# Reshaping a Nanobody Surface Against a HigA-Family Antidote Protein

The target is an addiction module antidote protein of the HigA family, from Bacteroidota.

Target sequence: MSTYKVIGNDGRELRPAFPTHPGEVLEMELEARELKKSSFAMDLRMYPSHFSDILKGRRGISAAIALKLEKALGIDAAFWLRMQMDYDLAIERQKLVEA

Starting nanobody, numbered sequentially along the chain: EVQLVESGGGLVQAGGSLRLSCAASGFLSSRDTNYWYRQAPGKEREWVAAITSSGYTMYADSVKGRFTISRDNSKNTVYLQMNSLKPEDTAVYYCNVRELSRSKPKGNYWGQGTQVTVSS

Backbone model:
């Protein structure tokens, strides 16, 4: 069976939903709000390396971090945790298919 | 001060579509987070959809795949496109804007609501 890459009107690939890691969404929000990553990490009292790992998708968003983000960005902690859950499930489901 | 006015509600048969609009008067920033909520008679208000400052969208499981939230900053308007409507979508729909400030969401603004009724 063949799979297709579907390209939307804006030139972006449209494909079956693989959830976005919440770190990618966070990076997009910082950019849209013109917030610098290092300064923001310091405001959250977080080591820059740990924050960088979150943005790059190497580290997940815990409930504690989600609450810090809610306070700092006005995006509910539940939304951050839902994004993390969706990503984690997609990763685990992909492992089952590849086995 | 921000005032929000919803429109586009009405009576529609199951399977039909409606597009709700939430027009903002006053100063609305592209950095604000916009939400849609709904409240059916006798139930608590529930979240339906959100669009963030970067344009990332999220949906309640009950509407995912059927509803689409969007924002047009040039018109200070947020939309909710509702397709494949079901009787259980019947509710008053409210838009909500959380105005950001340096310290916290400064304002939490609600519209008056627009009635959506889906008949079988």
């Amino acid at each position: 069976m063949s799979t297709y890459k579907v390209i939307g009107n804006d030139g972006r690939e449209l494909r079956p939903a693989f959830p976005t890691h919440p770190g990618e969404v966070l990076e997009m929000e910082l950019e849209a709000r013109e917030l610098k990553k290092s300064s923001f990490a310091m405001d959250l009292r977080m080591y820059p390396s740990h924050f960088s790992d979150i943005l790059k998708g190497r580290r997940g968003i815990s409930a504690a971090i989600a609450l810090k983000l809610e306070k700092a960005l006005g995006i509910d902690a539940a939304f951050w945790l839902r994004m993390q859950m969706d990503y984690d499930l997609a990763i685990e489901r992909q492992k089952l298919v590849e086995a | 001060e921000v005032q929000l006015v919803e429109s586009g509600g009405g009576l529609v048969q199951a399977g039909g579509s409606l597009r709700l609009s939430c027009a903002a008067s006053g100063f609305l920033s592209s950095r604000d987070t916009n939400y849609w909520y709904r409240q059916a008679p006798g139930k608590e208000r529930e979240w339906v959809a959100a669009i963030t400052s970067s344009g990332y969208t999220m949906y309640a499981d009950s509407v995912k795949g059927r509803f689409t939230i969007s924002r047009d900053n040039s018109k200070n308007t947020v939309y909710l496109q509702m397709n494949s409507l079901k009787p259980e979508d019947t509710a008053v729909y409210y838009c909500n804007v959380r105005e950001l400030s340096r310290s916290k969401p400064k304002g939490n603004y609600w519209g008056q609501g627009t009635q959506v009724t889906v008949s079988s």

The structures and rankings below are all computed, not measured, so real binding could turn out differently.

## Step 1: T52I with Y56E

This pair of CDR2 mutations ranked far worse than the starting design, which remained the current lead. In that design, binder T52 hydrogen-bonded to target E29 and packed on E29 and I75, while binder Y56 lay against target V25 and M83. The variant gave no reliable placement on the target. A likely factor is Y56E, which puts a charged side chain where an aromatic one met two greasy residues, but the pair was not separated.

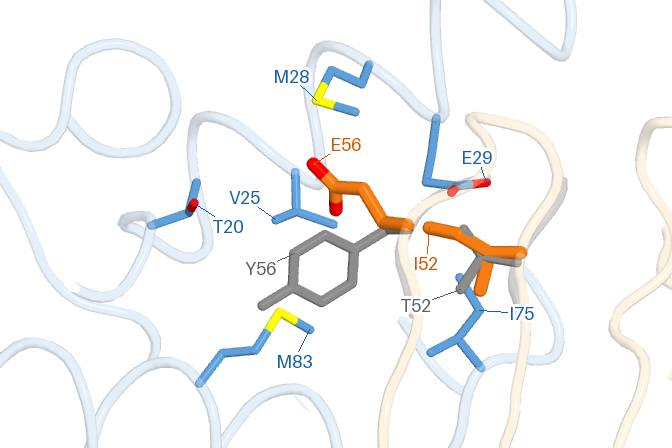
Binder mutations T52I and Y56E laid onto the earlier pose, with old side chains gray, new ones orange and target residues including V25, E29, I75 and M83 blue. Only one of the repeated predictions is pictured each time, with dashes for its possible hydrogen bonds; the text goes by what most predictions agree on, which may be fewer bonds.

## Step 2: R31F with K104G

Predicted affinity was far lower with these two mutations, and the lead was unchanged. R31, in CDR1, had packed on target R33; K104, in CDR3, had no lasting contact with the target. Again the binder could not be placed with confidence. The contacts do not explain so large a drop, since the one known loss was packing between two positively charged residues.

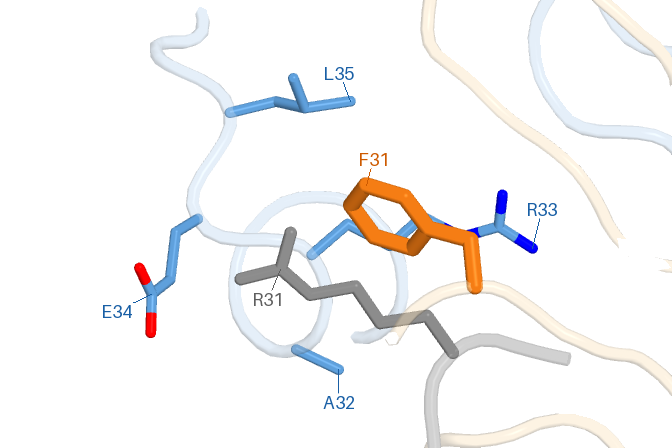
Binder mutation R31F laid onto the earlier pose, near target A32, R33, E34 and L35.

## Step 3: T52I with S54A

T52I returned with a different CDR2 partner, and this pair was predicted to be helpful, so both mutations were carried forward. I52 gave up the hydrogen bond to target E29 but still packed on E29 and I75. A54 lost the serine's side-chain bond to E29, yet kept its backbone bond there and its packing on M28. Nearby, binder R31 swung from target R33 to E34. Greasier side chains beside I75 and M28 may have repaid the lost polar contacts.

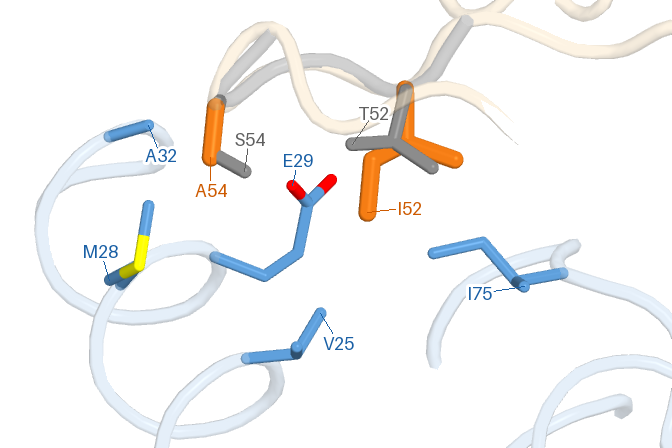
Binder mutations T52I and S54A beside target M28, E29 and I75.

## Step 4: R31Y with R98N

The new pair ranked worse than the current lead and was dropped. R31 in CDR1 had formed a salt bridge with target E34, and R98 in CDR3 another with target D76. Y31 packed on target R33 instead, while N98 kept only a hydrogen bond to the backbone of G74. Losing two positive charges that faced acids probably contributed, though the shares of the two mutations are unknown.

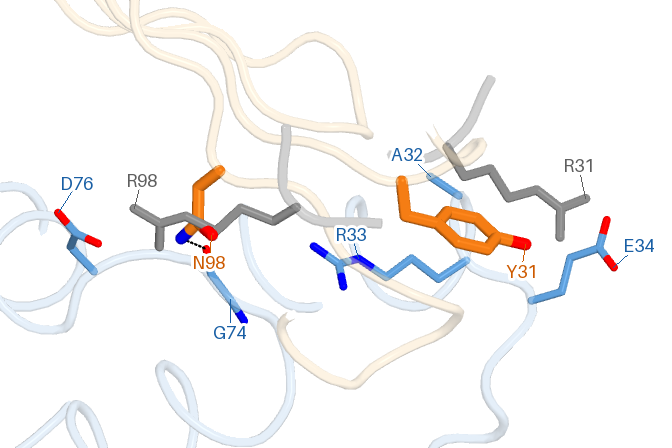
Binder mutations R31Y and R98N near target R33, E34, G74 and D76.

## Step 5: S103T

On its own, this CDR3 mutation was predicted to be harmful, and S103 stayed. The serine had packed on target L35; the threonine made no lasting contact. Binder R31 also lost its salt bridge with target E34, and binder M58 its packing on M83. The added bulk, small as it is, may have disturbed a close fit.

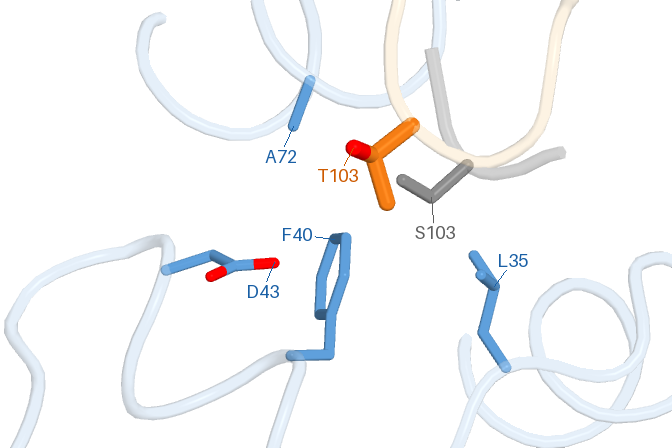
Binder mutation S103T near target L35, F40, D43 and A72.

## Step 6: S53T with Y59G

Together these CDR2 mutations ranked far worse, leaving the lead as it was. S53 had hydrogen-bonded to target E29 and R33, with its backbone also bonding to E29, whereas Y59 only grazed R82. Neither replacement held a steady contact, and the binder settled in a different pose. The loss of the S53 bonds fits the result, but removing the Y59 side chain could also have mattered.

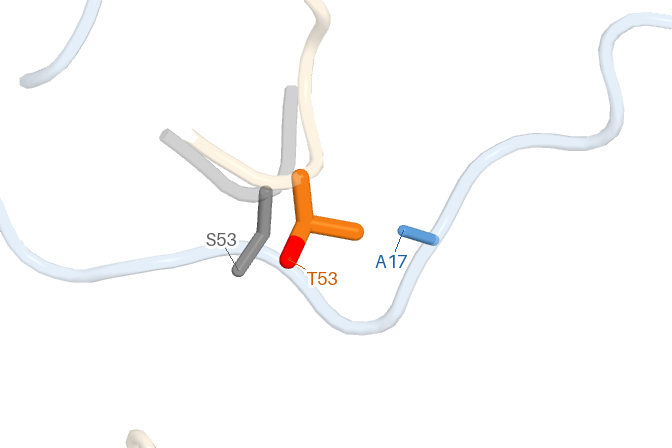
Binder mutation S53T in the new pose, with the old binder overlaid and target A17 shown.

## Step 7: Y59Q with S103N

Ranking worse than the lead, this pair was not kept. Q59 still only grazed target R82, as the tyrosine had. N103 lost the serine's packing on target L35, and as the pose shifted, binder R31 gave up its salt bridge with E34. A larger polar side chain at 103 may suit the spot poorly, though Y59Q could have played a part.

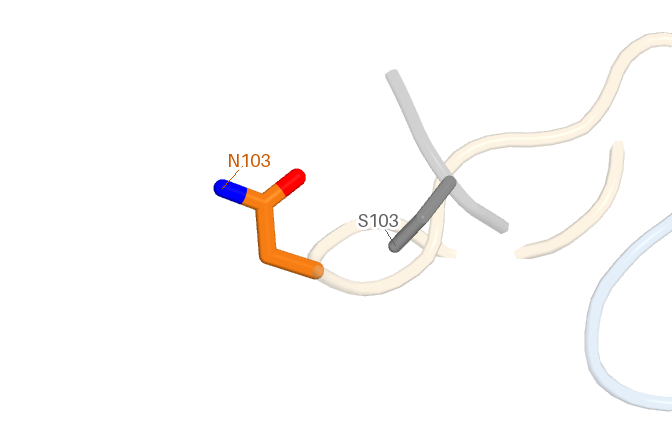
Binder mutation S103N in the new pose with the old binder overlaid, no target residue being close enough to draw.

## Step 8: S53D with R98E

With an acid at both positions, predicted affinity was far lower, and neither mutation was kept. S53 had bonded to target E29 and R33; R98 had paired with target D76 and hydrogen-bonded to the backbone of G74. No trustworthy pose emerged. Both mutations would bring negative charge towards target acids, E29 and D76, so repulsion is a reasonable inference.

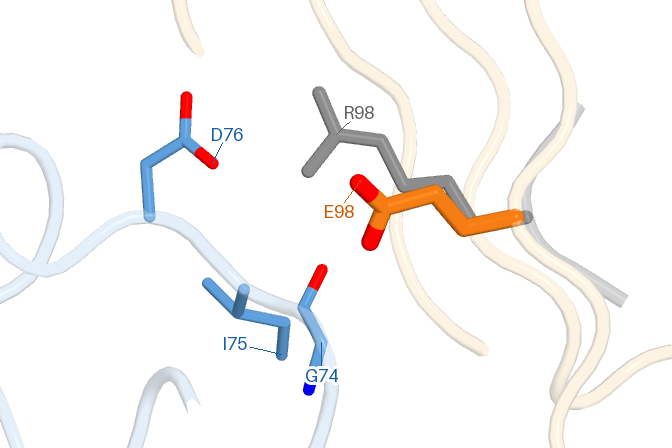
Binder mutation R98E laid onto the earlier pose, near target G74, I75 and D76.

## Step 9: S30N with L100A

This combination of a CDR1 and a CDR3 mutation ranked better and became the current lead. S30 had made no steady contact; N30 hydrogen-bonded to the backbone of target A32 and packed on R33. At position 100, packing moved from target R33 to L73. Binder R31 left E34, losing that salt bridge, and bonded to R33 through both its backbone and its side chain. Asparagine's longer polar side chain may explain the new contact at A32, but the gain belongs to the pair.

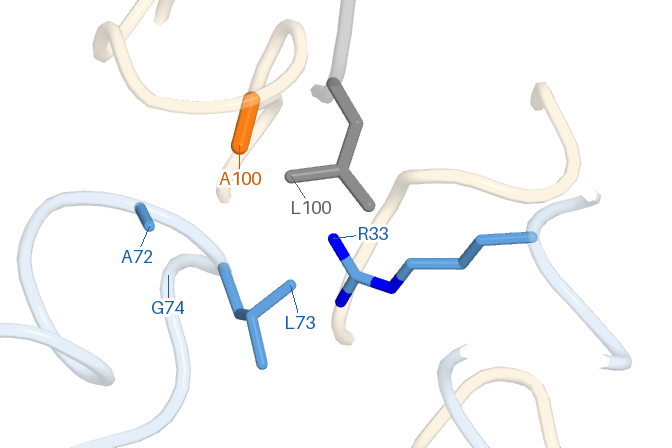
Binder mutation L100A in the new pose with the old binder overlaid, near target R33, A72, L73 and G74.

## Step 10: Y35F

Tested alone, this CDR1 mutation was predicted to be harmful, so Y35 stayed. The tyrosine's side chain had hydrogen-bonded to the backbone of target G74 and D76 while its ring packed on F79. Phenylalanine kept the F79 contact but lost those bonds. Removing the hydroxyl is the likeliest cause, even though binder R31 regained its salt bridge with target E34.

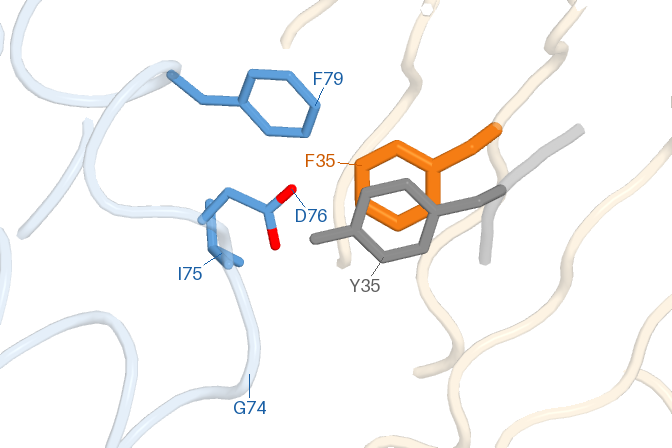
Binder mutation Y35F near target G74, I75, D76 and F79.

## Step 11: Y35E with P105W

Here the pair ranked far worse, and the lead held. E35 lost the tyrosine's contacts and sat close to target D76, another acid. In CDR3, P105 had packed on target K71, but W105 found no steady partner. Like-charge repulsion at position 35 is a plausible reason, with P105W an unresolved second influence.

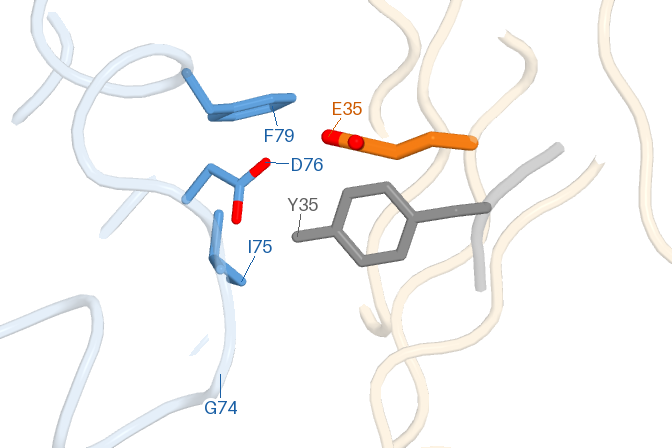
Binder mutation Y35E near target G74, I75, D76 and F79.

## Step 12: T33Y with S53H

Predicted affinity was lower for this pair, and it was set aside. T33 in CDR1 had hydrogen-bonded to target R33 and packed on I75; S53 had bonded to E29. In a different pose, Y33 met target E24, V25 and M28, while H53 packed on T20, V25 and M83. Two larger side chains may have forced the binder to move, and the new contacts did not make up for it.

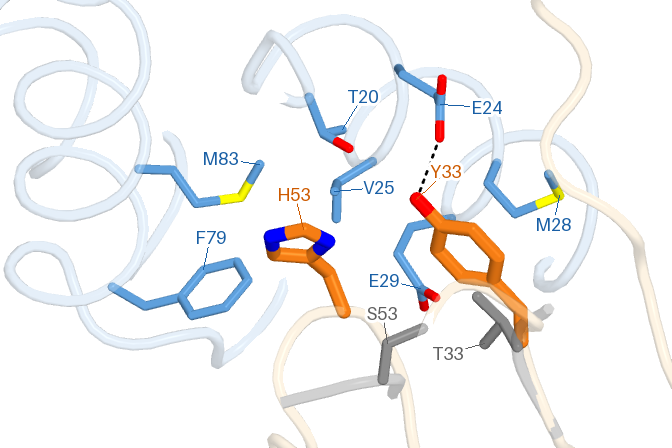
Binder mutations T33Y and S53H in the new pose with the old binder overlaid, near target E24, V25, M28 and M83.

## Step 13: R31S with Y56A

Both mutations shortened a side chain, and the result ranked far worse, so the lead was kept. S31 retained the backbone bond to target R33 and some packing there, but not the arginine's side-chain bond. A56 merely brushed target V25 and no longer reached M83. Lost size at both positions is a likely cause, in unknown proportions.

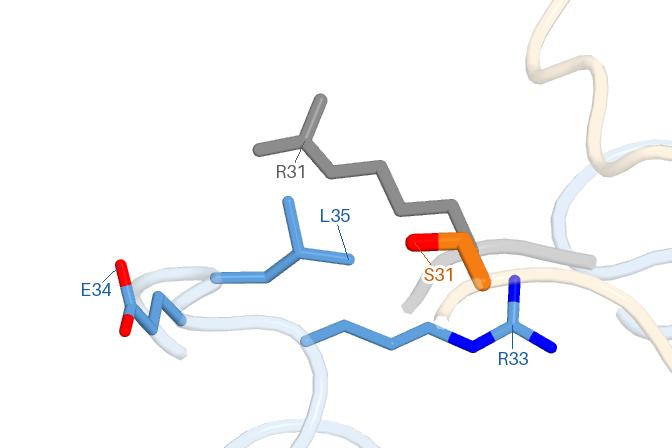
Binder mutation R31S near target R33, E34 and L35.

## Step 14: D32N

This lone CDR1 mutation was predicted to be helpful and was carried forward. D32 had only grazed target R33; N32 lightly touched both E29 and R33. Binder R31 gained packing on L35 but lost its backbone bond to R33. Removing a negative charge near E29 may have eased repulsion, though such faint contacts leave the cause uncertain.

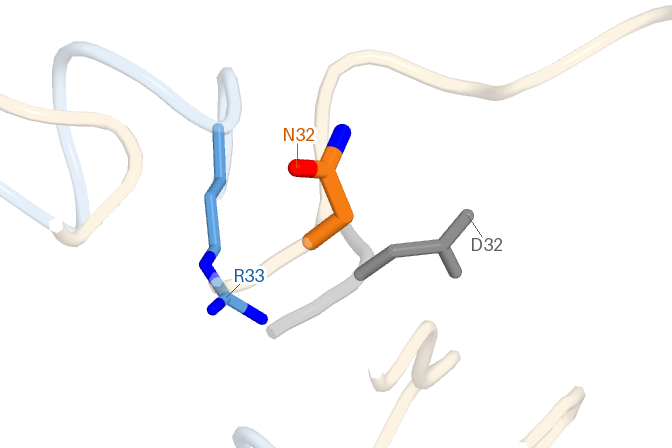
Binder mutation D32N beside target R33.

## Step 15: R102Y with K106S

These CDR3 mutations appeared harmless, ranking level with the current lead, but they were not carried forward. R102 had packed on target D43 and formed a salt bridge with it. Y102 lost the charge pairing, yet packed on D43 and A72. K106 had no steady contact before or after. Aromatic packing may have offset the lost salt bridge.

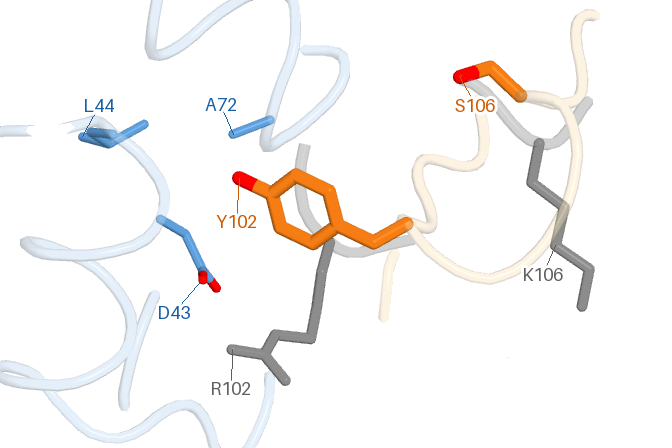
Binder mutations R102Y and K106S in the new pose with the old binder overlaid, near target D43, L44 and A72.

## Step 16: S103Y with G107S

The last pair ranked worse and was not adopted. S103 had lightly touched target D43, K71 and A72, whereas Y103 held no steady contact. Position 107 made none with either residue. So few contacts changed that they explain little; tyrosine's bulk may simply not have fitted.

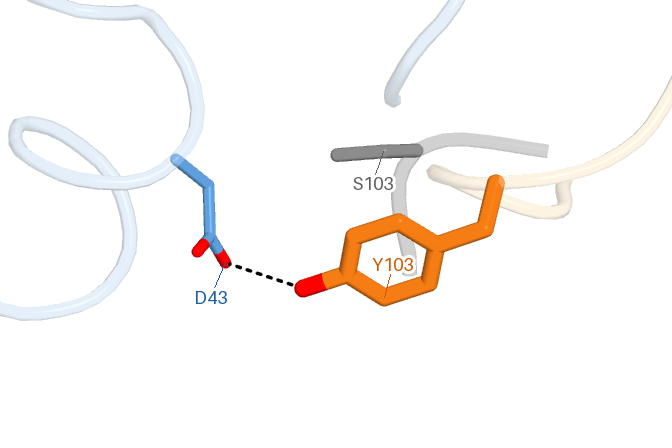
Binder mutation S103Y in the new pose with the old binder overlaid, near target D43.

## The resulting design

The overall best was the lead from step 14, carrying S30N, D32N, T52I, S54A and L100A. It ranked far better than the starting design, with a confident predicted interface.

Final nanobody: EVQLVESGGGLVQAGGSLRLSCAASGFLSNRNTNYWYRQAPGKEREWVAAIISAGYTMYADSVKGRFTISRDNSKNTVYLQMNSLKPEDTAVYYCNVREASRSKPKGNYWGQGTQVTVSS

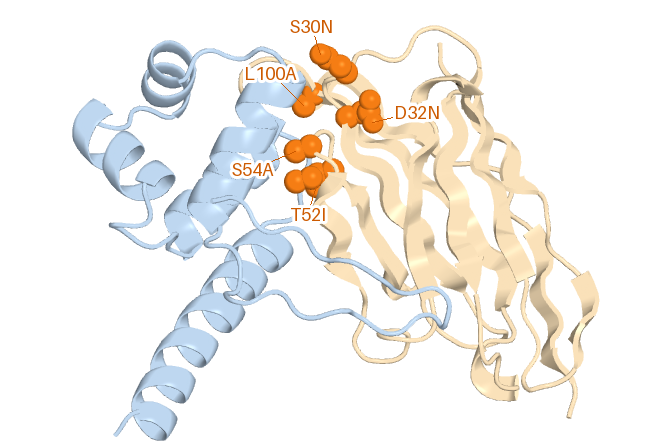
The whole final complex, with the target pale blue, the binder pale orange and the side chains that differ from the start shown as orange spheres.

## What this target wants from a binder

The predictions favor a tyrosine at binder position 35, whose ring packs on target F79 while its hydroxyl supports bonding to the backbone of G74 and D76. Y35F, tested alone, gives this lesson its firmest support. Y56 likewise appears to need its aromatic bulk against V25 and M83, though both replacements there came with other mutations.

Near target E29, I75 and M28, isoleucine at 52 and alanine at 54 were favored together. Between them, a small serine at 53 is the safer choice: threonine, aspartate and histidine all ranked worse, each in company. Position 103 also favored serine over threonine, asparagine and tyrosine, with only threonine tested alone.

Positive charge suits positions 31 and 98, close to target E34 and D76, although every replacement there was paired. Position 102 seems more forgiving, since tyrosine did about as well as arginine beside D43. Asparagine is favored at 32, and at 30 in combination with alanine at 100.

Above all, the predictions advise against new acids facing E29 or D76, and against extra bulk where a small side chain already fits.